# Fitting a Nanobody to a Bacterial VOC Domain Protein, One Swap at a Time

The target is a bacterial VOC domain-containing protein, and the sequence shown may be one domain of it.

Target sequence: MSLIIFSQVALTCQDQAATERFYTKNFGFKRARVALLPDGSQIVFIKMGDSAFYFELFQAQEESPIPAAVKDGYSFPSVRHLAFKVDNVDAKLAEMGEDAKITLGPVNFDDYIPGWRTVWLADPDGRIVEISQGFTDQENPPPLNKQ

The binder is a nanobody, numbered here sequentially along the chain.

Starting binder sequence: EVQLVESGGGLVQAGDSLRLSCTASGRDTDFAAMAWFRQAPGKEREFVSVILLGRRMGDYADSVRGRFSISADSAKNTVYLQMNSLKPEDTAVYYCAVIEEGKGGVVRNAEGYDHWGQGTQVTVSS

A model of the two together, with the target as the first chain:
Amino acid sequence: MSLIIFSQVALTCQDQAATERFYTKNFGFKRARVALLPDGSQIVFIKMGDSAFYFELFQAQEESPIPAAVKDGYSFPSVRHLAFKVDNVDAKLAEMGEDAKITLGPVNFDDYIPGWRTVWLADPDGRIVEISQGFTDQENPPPLNKQ
Amino acid sequence: EVQLVESGGGLVQAGDSLRLSCTASGRDTDFAAMAWFRQAPGKEREFVSVILLGRRMGDYADSVRGRFSISADSAKNTVYLQMNSLKPEDTAVYYCAVIEEGKGGVVRNAEGYDHWGQGTQVTVSS
Repeated sequence: MSLIIFSQVALTCQDQAATERFYTKNFGFKRARVALLPDGSQIVFIKMGDSAFYFELFQAQEESPIPAAVKDGYSFPSVRHLAFKVDNVDAKLAEMGEDAKITLGPVNFDDYIPGWRTVWLADPDGRIVEISQGFTDQENPPPLNKQ
Repeated sequence: EVQLVESGGGLVQAGDSLRLSCTASGRDTDFAAMAWFRQAPGKEREFVSVILLGRRMGDYADSVRGRFSISADSAKNTVYLQMNSLKPEDTAVYYCAVIEEGKGGVVRNAEGYDHWGQGTQVTVSS
């Protein structure tokens, strides 16, 4: 099997420029490509640092048919949130300043992982973005429980 | 208007257990978080525990970690605080509080909470 890398998440944006500014300013993305389409619209690719990961930004053609997400994301089947690991949640919030629109937290989950701290924020379109520190794997994850 | 009603307090001896309940009523009981705070005589109200309702995970003050457990029953709009291995130092009025859906805030600070219950007394004798 060939190498597999998690490469992209596509985002539909109310305002591509606002979304680009938010992620480039706060999360180290940089514009990597603009695909101009025959109708004059565009698809914008922003790349996270030197990684192989991109957001692919589309201009919304319709208003959302569902309410904006709250808390740490939708409770129905969906992409609940996207997450960025940082060294220090509080320092990152301070760095973001007014861009940090907190929807939930910060909280400490020390009972699960010592040092695990998280906060959830809204991006310009109300998508939930998690910032966390201290997450680690279990050495022997248990079987899943029944519902 | 949201109303919160605590119950389950009482007088117990050190080492005993109690289970507190807090039931929310009114319109729009979809909360971001539900929490317990407590206030002993002559002291400031202090954070005890919070549950993040979407994630159903809790956080605890260090003084109660390992002894207290928070849980929620969304169908009943109720949060519970199971208090084990009670100590005289746990004596306080226990308050339930909630953060409304869509609001942010620091969940360990009382100032981050939108609605409060009237409190239930817990007294732990030696």

Every structure and every effect on binding described below was computed by a prediction model, so each is best read as a reasonable guess and not as a laboratory measurement.

## Position 108, late in CDR3

The first step tried Arg108→Leu in the binder's third loop, CDR3. The swap was predicted to render the binder less potent at binding the target than the starting design, which was the working design at this point. It exchanged a long, positively charged side chain for a shorter, greasy one. Neither version gave a docked model that could be trusted, so the contacts cannot explain the drop. Arg108 stayed.

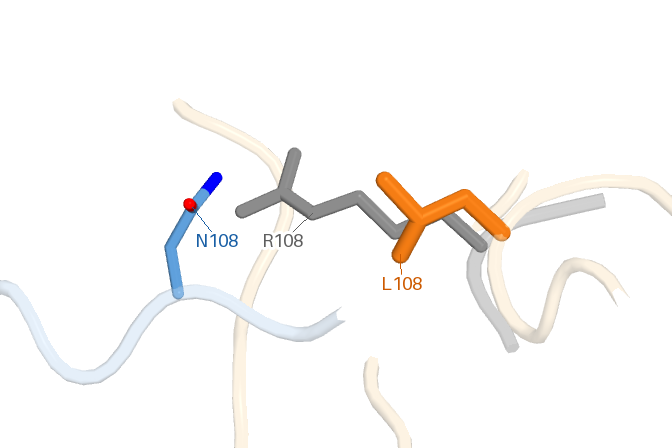
Arg108→Leu in the binder's CDR3, with the old side chain in gray, the new one in orange and the target's Asn108 in blue. Throughout, dashed lines are the polar contacts of just the one model drawn; some don't hold up in repeat predictions, and the text doesn't count them.

## CDR2, positions 57 to 59

The second step was Met57→Gly, in the binder's second loop, CDR2. With this swap in the binder, its predicted affinity for the target rose by a large margin. With Met57 there had been no reliable model of the complex. With Gly57 there was one, and in it the glycine lightly touched the target's Val107, Asn108 and Phe109. A plausible reading is that this spot has little room for a side chain, and glycine is the smallest residue available. Gly57 was carried forward.

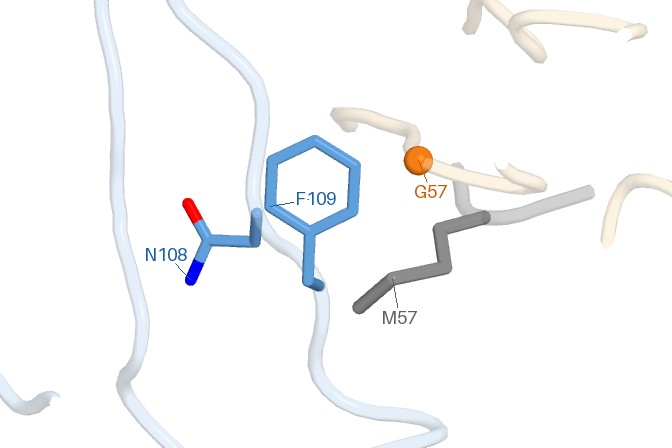
Met57→Gly in the binder's CDR2, with the old binder laid onto the new pose beside the target's Asn108 and Phe109.

The third step put a side chain back at the same place, with Gly57→Asp. The swap likely made a far looser binder than the working design, according to the model. The light contacts with the target's Val107, Asn108 and Phe109 were lost along with any dependable placement of the binder. Aspartate is smaller than methionine but still much bulkier than glycine, which fits the idea that space is short here. The working design kept Gly57.

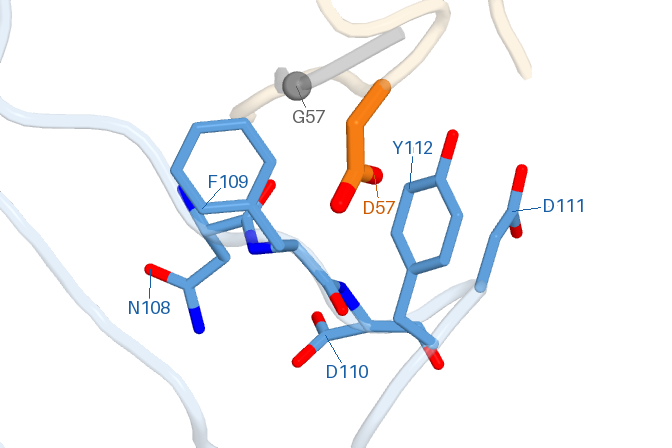
Gly57→Asp in the binder's CDR2, laid onto the earlier pose near the target residues Asn108 to Tyr112.

The fourth step moved two residues along CDR2, to Asp59→Asn. When this swap was put into the binder, predicted affinity for the target fell sharply. Asp59 had formed a salt bridge with the target's Arg117, and with Asn59 no trustworthy pose remained. Asparagine is nearly the same size as aspartate but carries no charge, so the lost negative charge is the likeliest cause. Asp59 was retained.

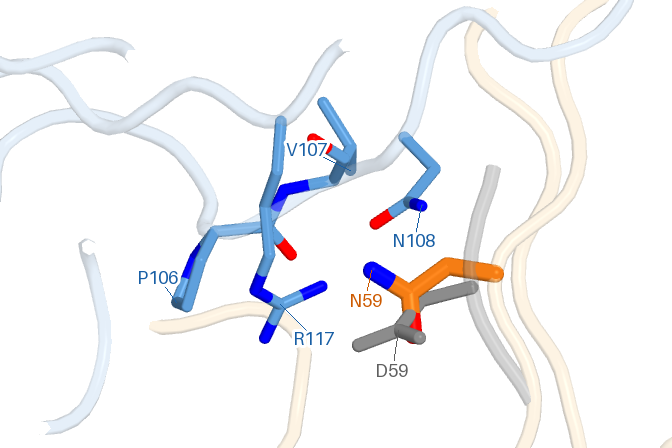
Asp59→Asn in the binder's CDR2, laid onto the earlier pose with the target's Pro106, Val107, Asn108 and Arg117.

The fifth step was Gly58→Arg, between the two positions just described. Predicted binding affinity following the swap turned out higher than that of the working design. Gly58 had met the target's Asn108 through a hydrogen bond between the two backbones. Arg58 kept that bond and added a salt bridge to the target's Asp111, while the neighboring Asp59 now also rested against the target's Val107. The new pairing of opposite charges probably accounts for much of the gain. Arg58 joined the working design.

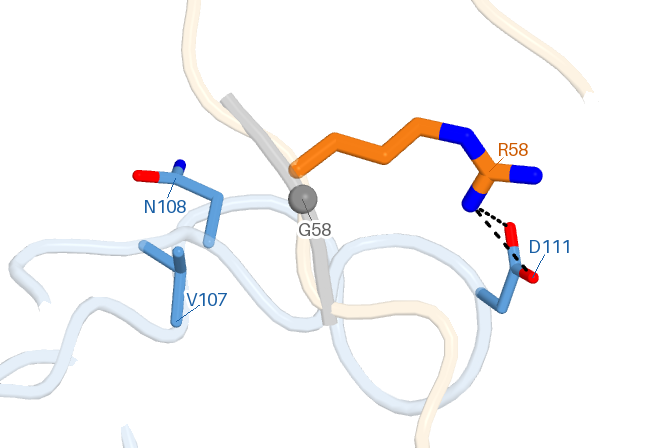
Gly58→Arg in the binder's CDR2, beside the target's Val107, Asn108 and Asp111.

The sixth step returned to position 59 with Asp59→Pro. This swap was predicted to render the binder far less potent at binding the target than the working design. Asp59 had been holding the target's Arg117 by a salt bridge and lying against its Val107. With Pro59, the model could no longer place the binder with confidence. Proline has no charge to offer Arg117, which probably matters here just as it did for asparagine. Asp59 stayed in place.

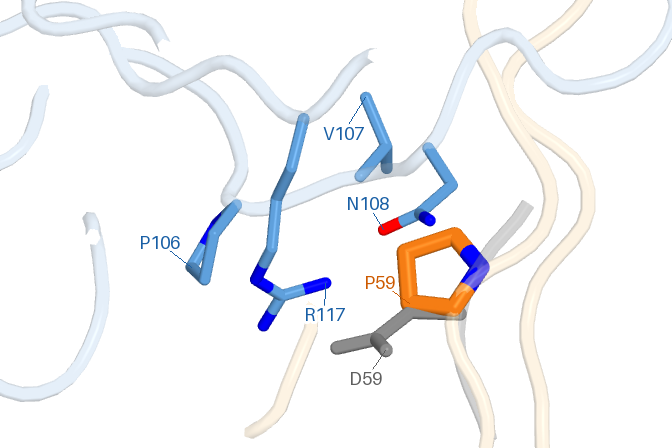
Asp59→Pro in the binder's CDR2, laid onto the earlier pose with the target's Pro106, Val107, Asn108 and Arg117.

## CDR3, positions 102 to 107

The seventh step was Gly104→Asn, in CDR3. Once the binder carried this swap, its affinity for the target was predicted to rise. Gly104 had made only faint contact with the target's Lys71, Thr103 and Leu104. Asn104 settled against the target's Val70 and Thr103, and its side chain formed a hydrogen bond to the backbone of the target's Lys71. A modest polar side chain seems to have found both a surface and a bonding partner where glycine had neither. Asn104 was carried forward.

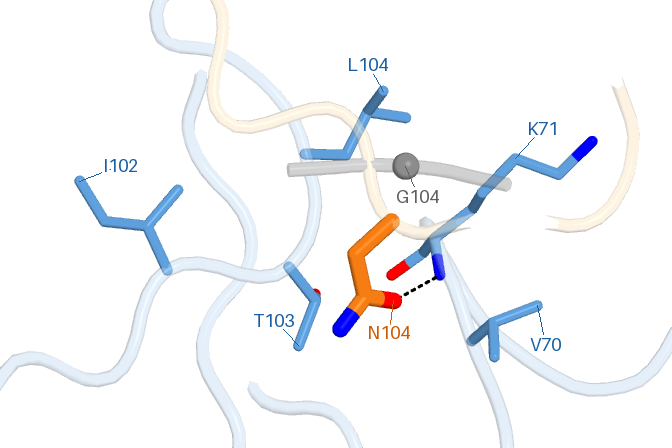
Gly104→Asn in the binder's CDR3, beside the target's Val70, Lys71, Ile102, Thr103 and Leu104.

The eighth step was Val107→Gly, three residues further along CDR3. The model judged the result likely to be a looser binder than the working design. Val107 had packed against the target's Gly105, whereas Gly107 scarcely reached it. The loss of the valine side chain, and of the greasy surface it offered, is the probable reason. Val107 was kept.

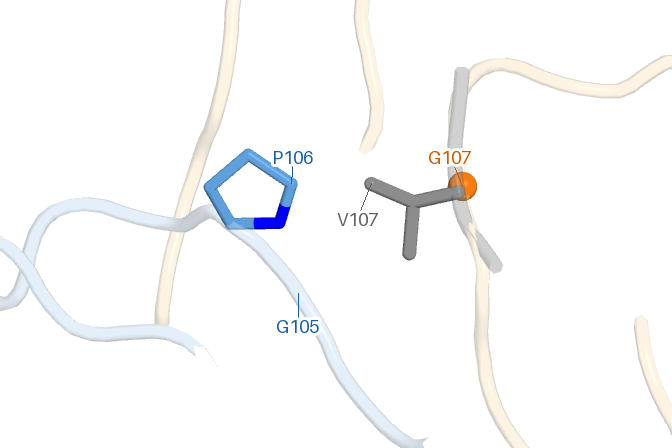
Val107→Gly in the binder's CDR3, beside the target's Gly105 and Pro106.

The ninth step tested a much larger residue at position 104, with Asn104→Tyr. When tyrosine was put into the binder, predicted affinity for the target fell a long way. Tyr104 still lay against the target's Thr103, but the contact with Val70 and the side-chain hydrogen bond to the backbone of Lys71 were both gone. Elsewhere, the binder's Arg56 picked up a hydrogen bond to the target's Tyr112, which evidently did not make up the difference. Tyrosine may simply be too big for a site that suited asparagine. Asn104 remained.

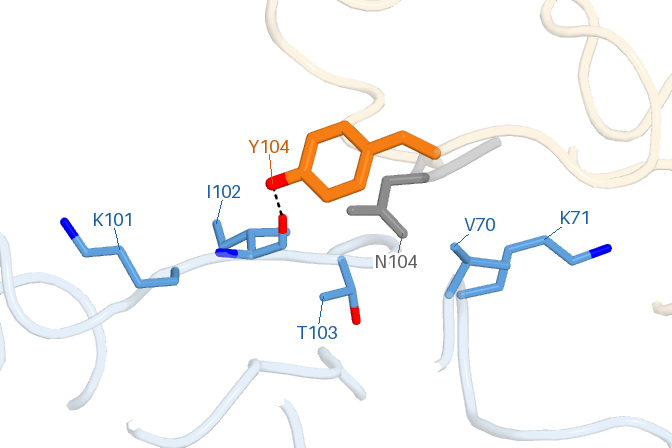
Asn104→Tyr in the binder's CDR3, beside the target's Val70, Lys71, Lys101, Ile102 and Thr103.

The tenth step was Gly102→Asp, nearer the start of the same loop. Predicted binding affinity following this swap turned out about unchanged. Gly102 had grazed the target's Val70 and Lys71, and Asp102 grazed only Val70. Meanwhile the backbone of the binder's neighboring Glu101 gained a hydrogen bond to the target's Lys71. Since the side chain at 102 made so little contact either way, a small effect is unsurprising. The working design kept Gly102.

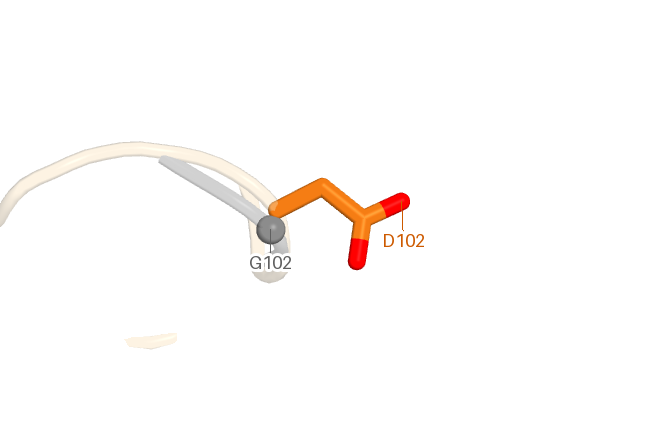
Gly102→Asp in the binder's CDR3, where no target residue lies close enough to be drawn.

The eleventh step was Gly105→Val. The swap was predicted to render the binder more potent at binding the target than the working design. Gly105 had been linked to the target's Thr103 and Gly105 by backbone-to-backbone hydrogen bonds. Val105 preserved these links and also packed against the target's Lys71 and Leu104. The extra greasy surface, gained at no cost to the backbone bonds, is a likely source of the improvement. Val105 was adopted.

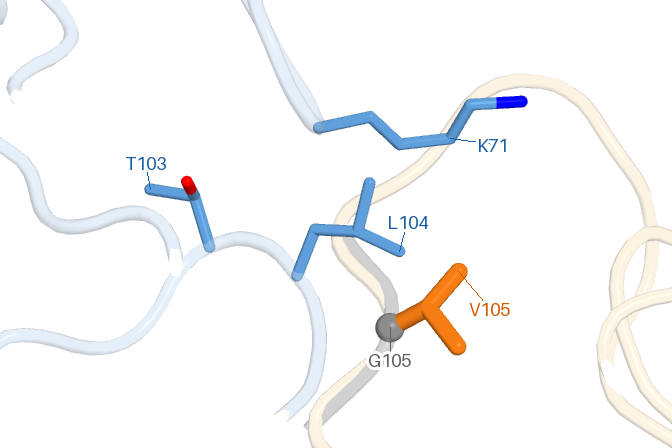
Gly105→Val in the binder's CDR3, beside the target's Lys71, Thr103 and Leu104.

The twelfth step came back to position 107 with Val107→Ser. With serine there, the binder's affinity for the target was predicted to hold roughly steady. Val107 had a backbone-to-backbone hydrogen bond with the target's Gly105 and packed on Gly105 and Pro106. Ser107 kept the backbone bond and the packing on Gly105, gave up the packing on Pro106, and used its side chain to form hydrogen bonds to the backbones of both residues. The binder's Val105 also lost its packing on the target's Lys71. New polar contacts may have roughly paid for the lost greasy ones. Val107 stayed.

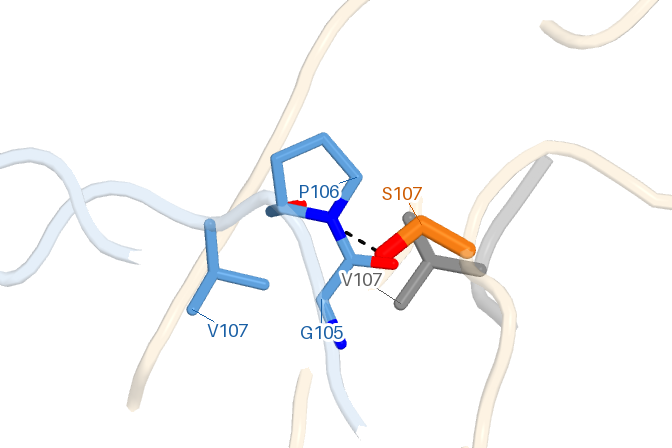
Val107→Ser in the binder's CDR3, beside the target's Gly105, Pro106 and Val107.

## CDR2 again, positions 55 and 59

The thirteenth step was Arg55→Lys, in CDR2. The model expected a binder neither clearly tighter nor clearly looser than the working design. Arg55 made a salt bridge with the target's Asp72, packed on Phe109 and formed a hydrogen bond from its backbone to Tyr112. Lys55 reproduced all three contacts, as might be expected of another long, positively charged side chain. Arg55 was kept.

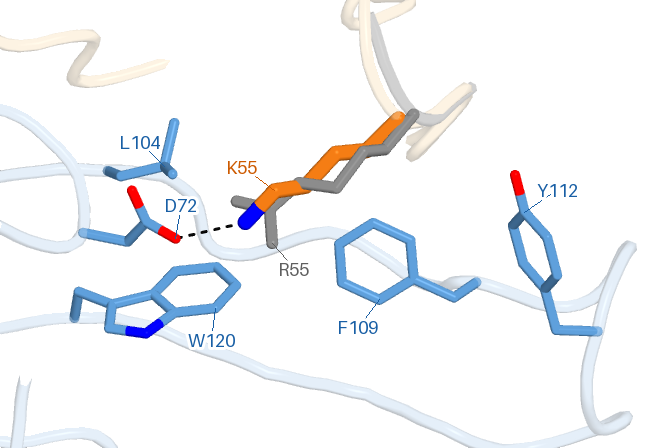
Arg55→Lys in the binder's CDR2, beside the target's Asp72, Leu104, Phe109, Tyr112 and Trp120.

The fourteenth step removed the charge, with Arg55→Ile. When isoleucine was put into the binder, predicted affinity for the target held at about the same level. The salt bridge to the target's Asp72 disappeared, while the packing on Phe109 and the backbone hydrogen bond to Tyr112 remained. The salt bridge therefore seems to have contributed little overall. Arg55 was still carried forward.

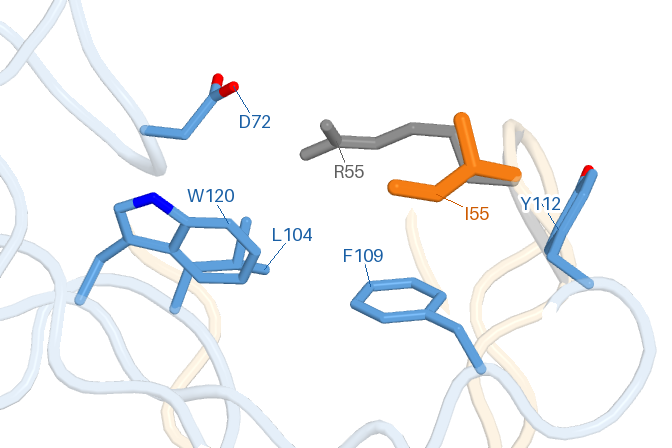
Arg55→Ile in the binder's CDR2, beside the target's Asp72, Leu104, Phe109, Tyr112 and Trp120.

The fifteenth step tried a shorter, polar residue, with Arg55→Asn. Predicted binding affinity again turned out about unchanged. As with isoleucine, the salt bridge to the target's Asp72 was lost, and the contacts with Phe109 and Tyr112 survived. Those two shared contacts may be what matters most at this position. The working design retained Arg55.

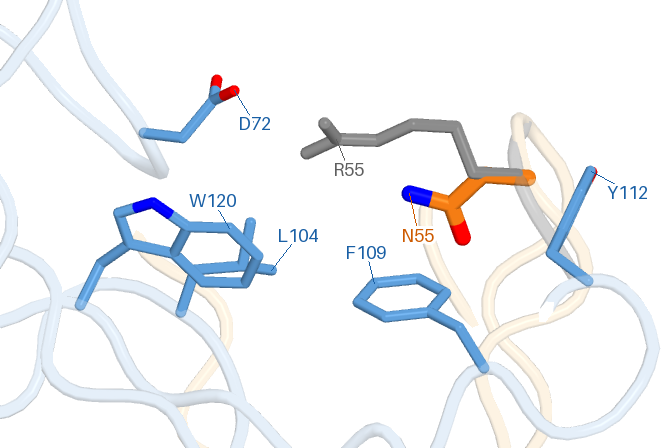
Arg55→Asn in the binder's CDR2, beside the target's Asp72, Leu104, Phe109, Tyr112 and Trp120.

The sixteenth step reversed the charge at position 59, with Asp59→Lys. It was predicted to render the binder far less potent at binding the target than the working design. Asp59 had packed on the target's Val107 and paired with its Arg117, and with Lys59 no reliable pose was left. Lysine would bring a positive charge toward another positive charge, so repulsion is a reasonable explanation. Asp59 held its place.

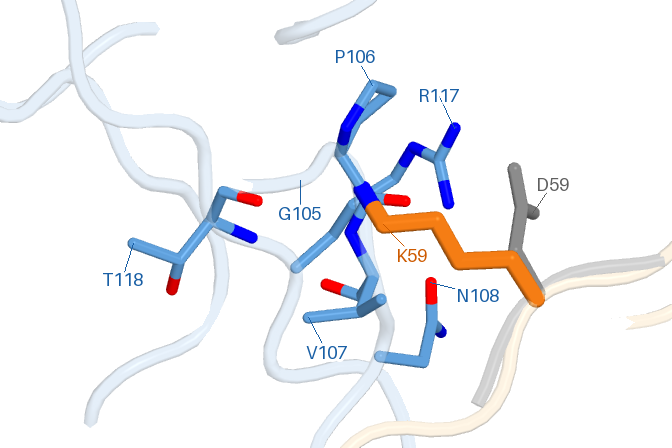
Asp59→Lys in the binder's CDR2, laid onto the earlier pose with the target's Gly105 to Asn108, Arg117 and Thr118.

## Positions 108 and 56

The seventeenth step was Arg108→Phe, in CDR3. With this swap, the binder's affinity for the target was predicted to hold about steady. Arg108 had sat near the target's Arg117, a like charge, while Phe108 packed against the target's Ile102 and Pro106. On paper that looks like an improvement, and the contacts do not show why none was predicted. Arg108 stayed.

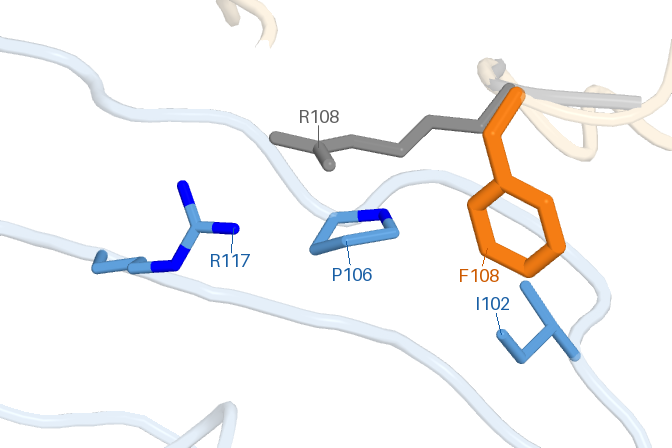
Arg108→Phe in the binder's CDR3, beside the target's Ile102, Pro106 and Arg117.

The eighteenth step was Arg56→Gly, in CDR2. The swap likely left the binder neither tighter nor looser than the working design, to within the model's judgment. Arg56 had formed a salt bridge with the target's Asp111, and Gly56 only brushed Asn108. The binder's Arg58 also pairs with Asp111, which may be why the loss cost so little. Arg56 was kept.

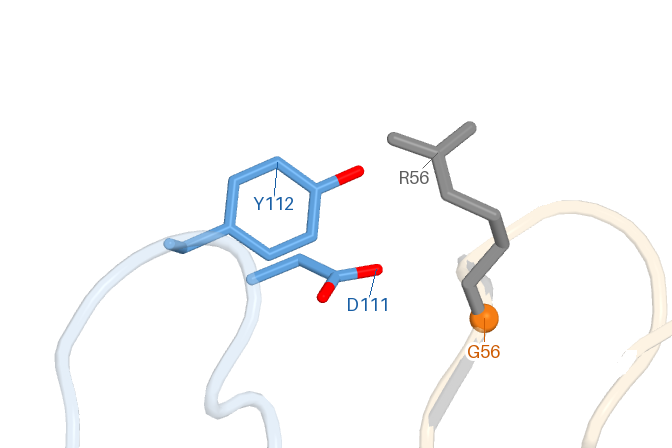
Arg56→Gly in the binder's CDR2, beside the target's Asp111 and Tyr112.

## The assembled interface

The best design overall was the starting nanobody with Met57→Gly, Gly58→Arg, Gly104→Asn and Gly105→Val. Its predicted affinity was far above that of the start, and its modelled pose was a confident one.

Final binder sequence: EVQLVESGGGLVQAGDSLRLSCTASGRDTDFAAMAWFRQAPGKEREFVSVILLGRRGRDYADSVRGRFSISADSAKNTVYLQMNSLKPEDTAVYYCAVIEEGKNVVVRNAEGYDHWGQGTQVTVSS

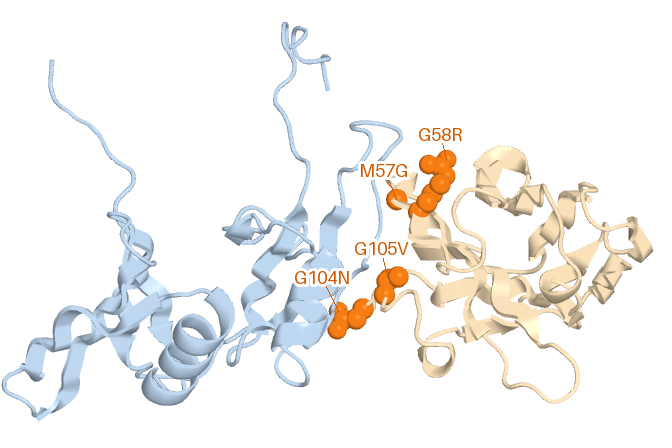
The whole final complex, with the target in pale blue, the binder in pale orange and the side chains that differ from the start as orange spheres.

## What this target wants from a binder

The predictions favor a CDR2 that places an acid at position 59, facing the target's Arg117. Neutral asparagine, neutral proline and positive lysine were all predicted to be far worse there. Next to it, position 58 favors arginine over glycine, with the target's Asp111 as its partner. Position 57 favors glycine, since both methionine and aspartate fared far worse, and bulk is best avoided there.

In CDR3, position 104 favors a mid-sized polar residue such as asparagine. Glycine did less, and tyrosine was much worse. Position 105 favors valine over glycine, adding greasy contact while the backbone bonds persist. Position 107 appears to need some side chain: valine and serine were about equal, but glycine was worse.

Other positions look forgiving. Lysine, isoleucine and asparagine all matched arginine at 55, glycine matched arginine at 56, and aspartate matched glycine at 102. Position 108 is less clear, because phenylalanine matched arginine in a well-modelled complex, while leucine's deficit came from the starting design, which had no reliable pose. Two further contacts in the final model, Leu52 against the target's Leu104 and Val107, and Glu101 paired with the target's Lys71, look sensible to preserve, though neither residue was varied.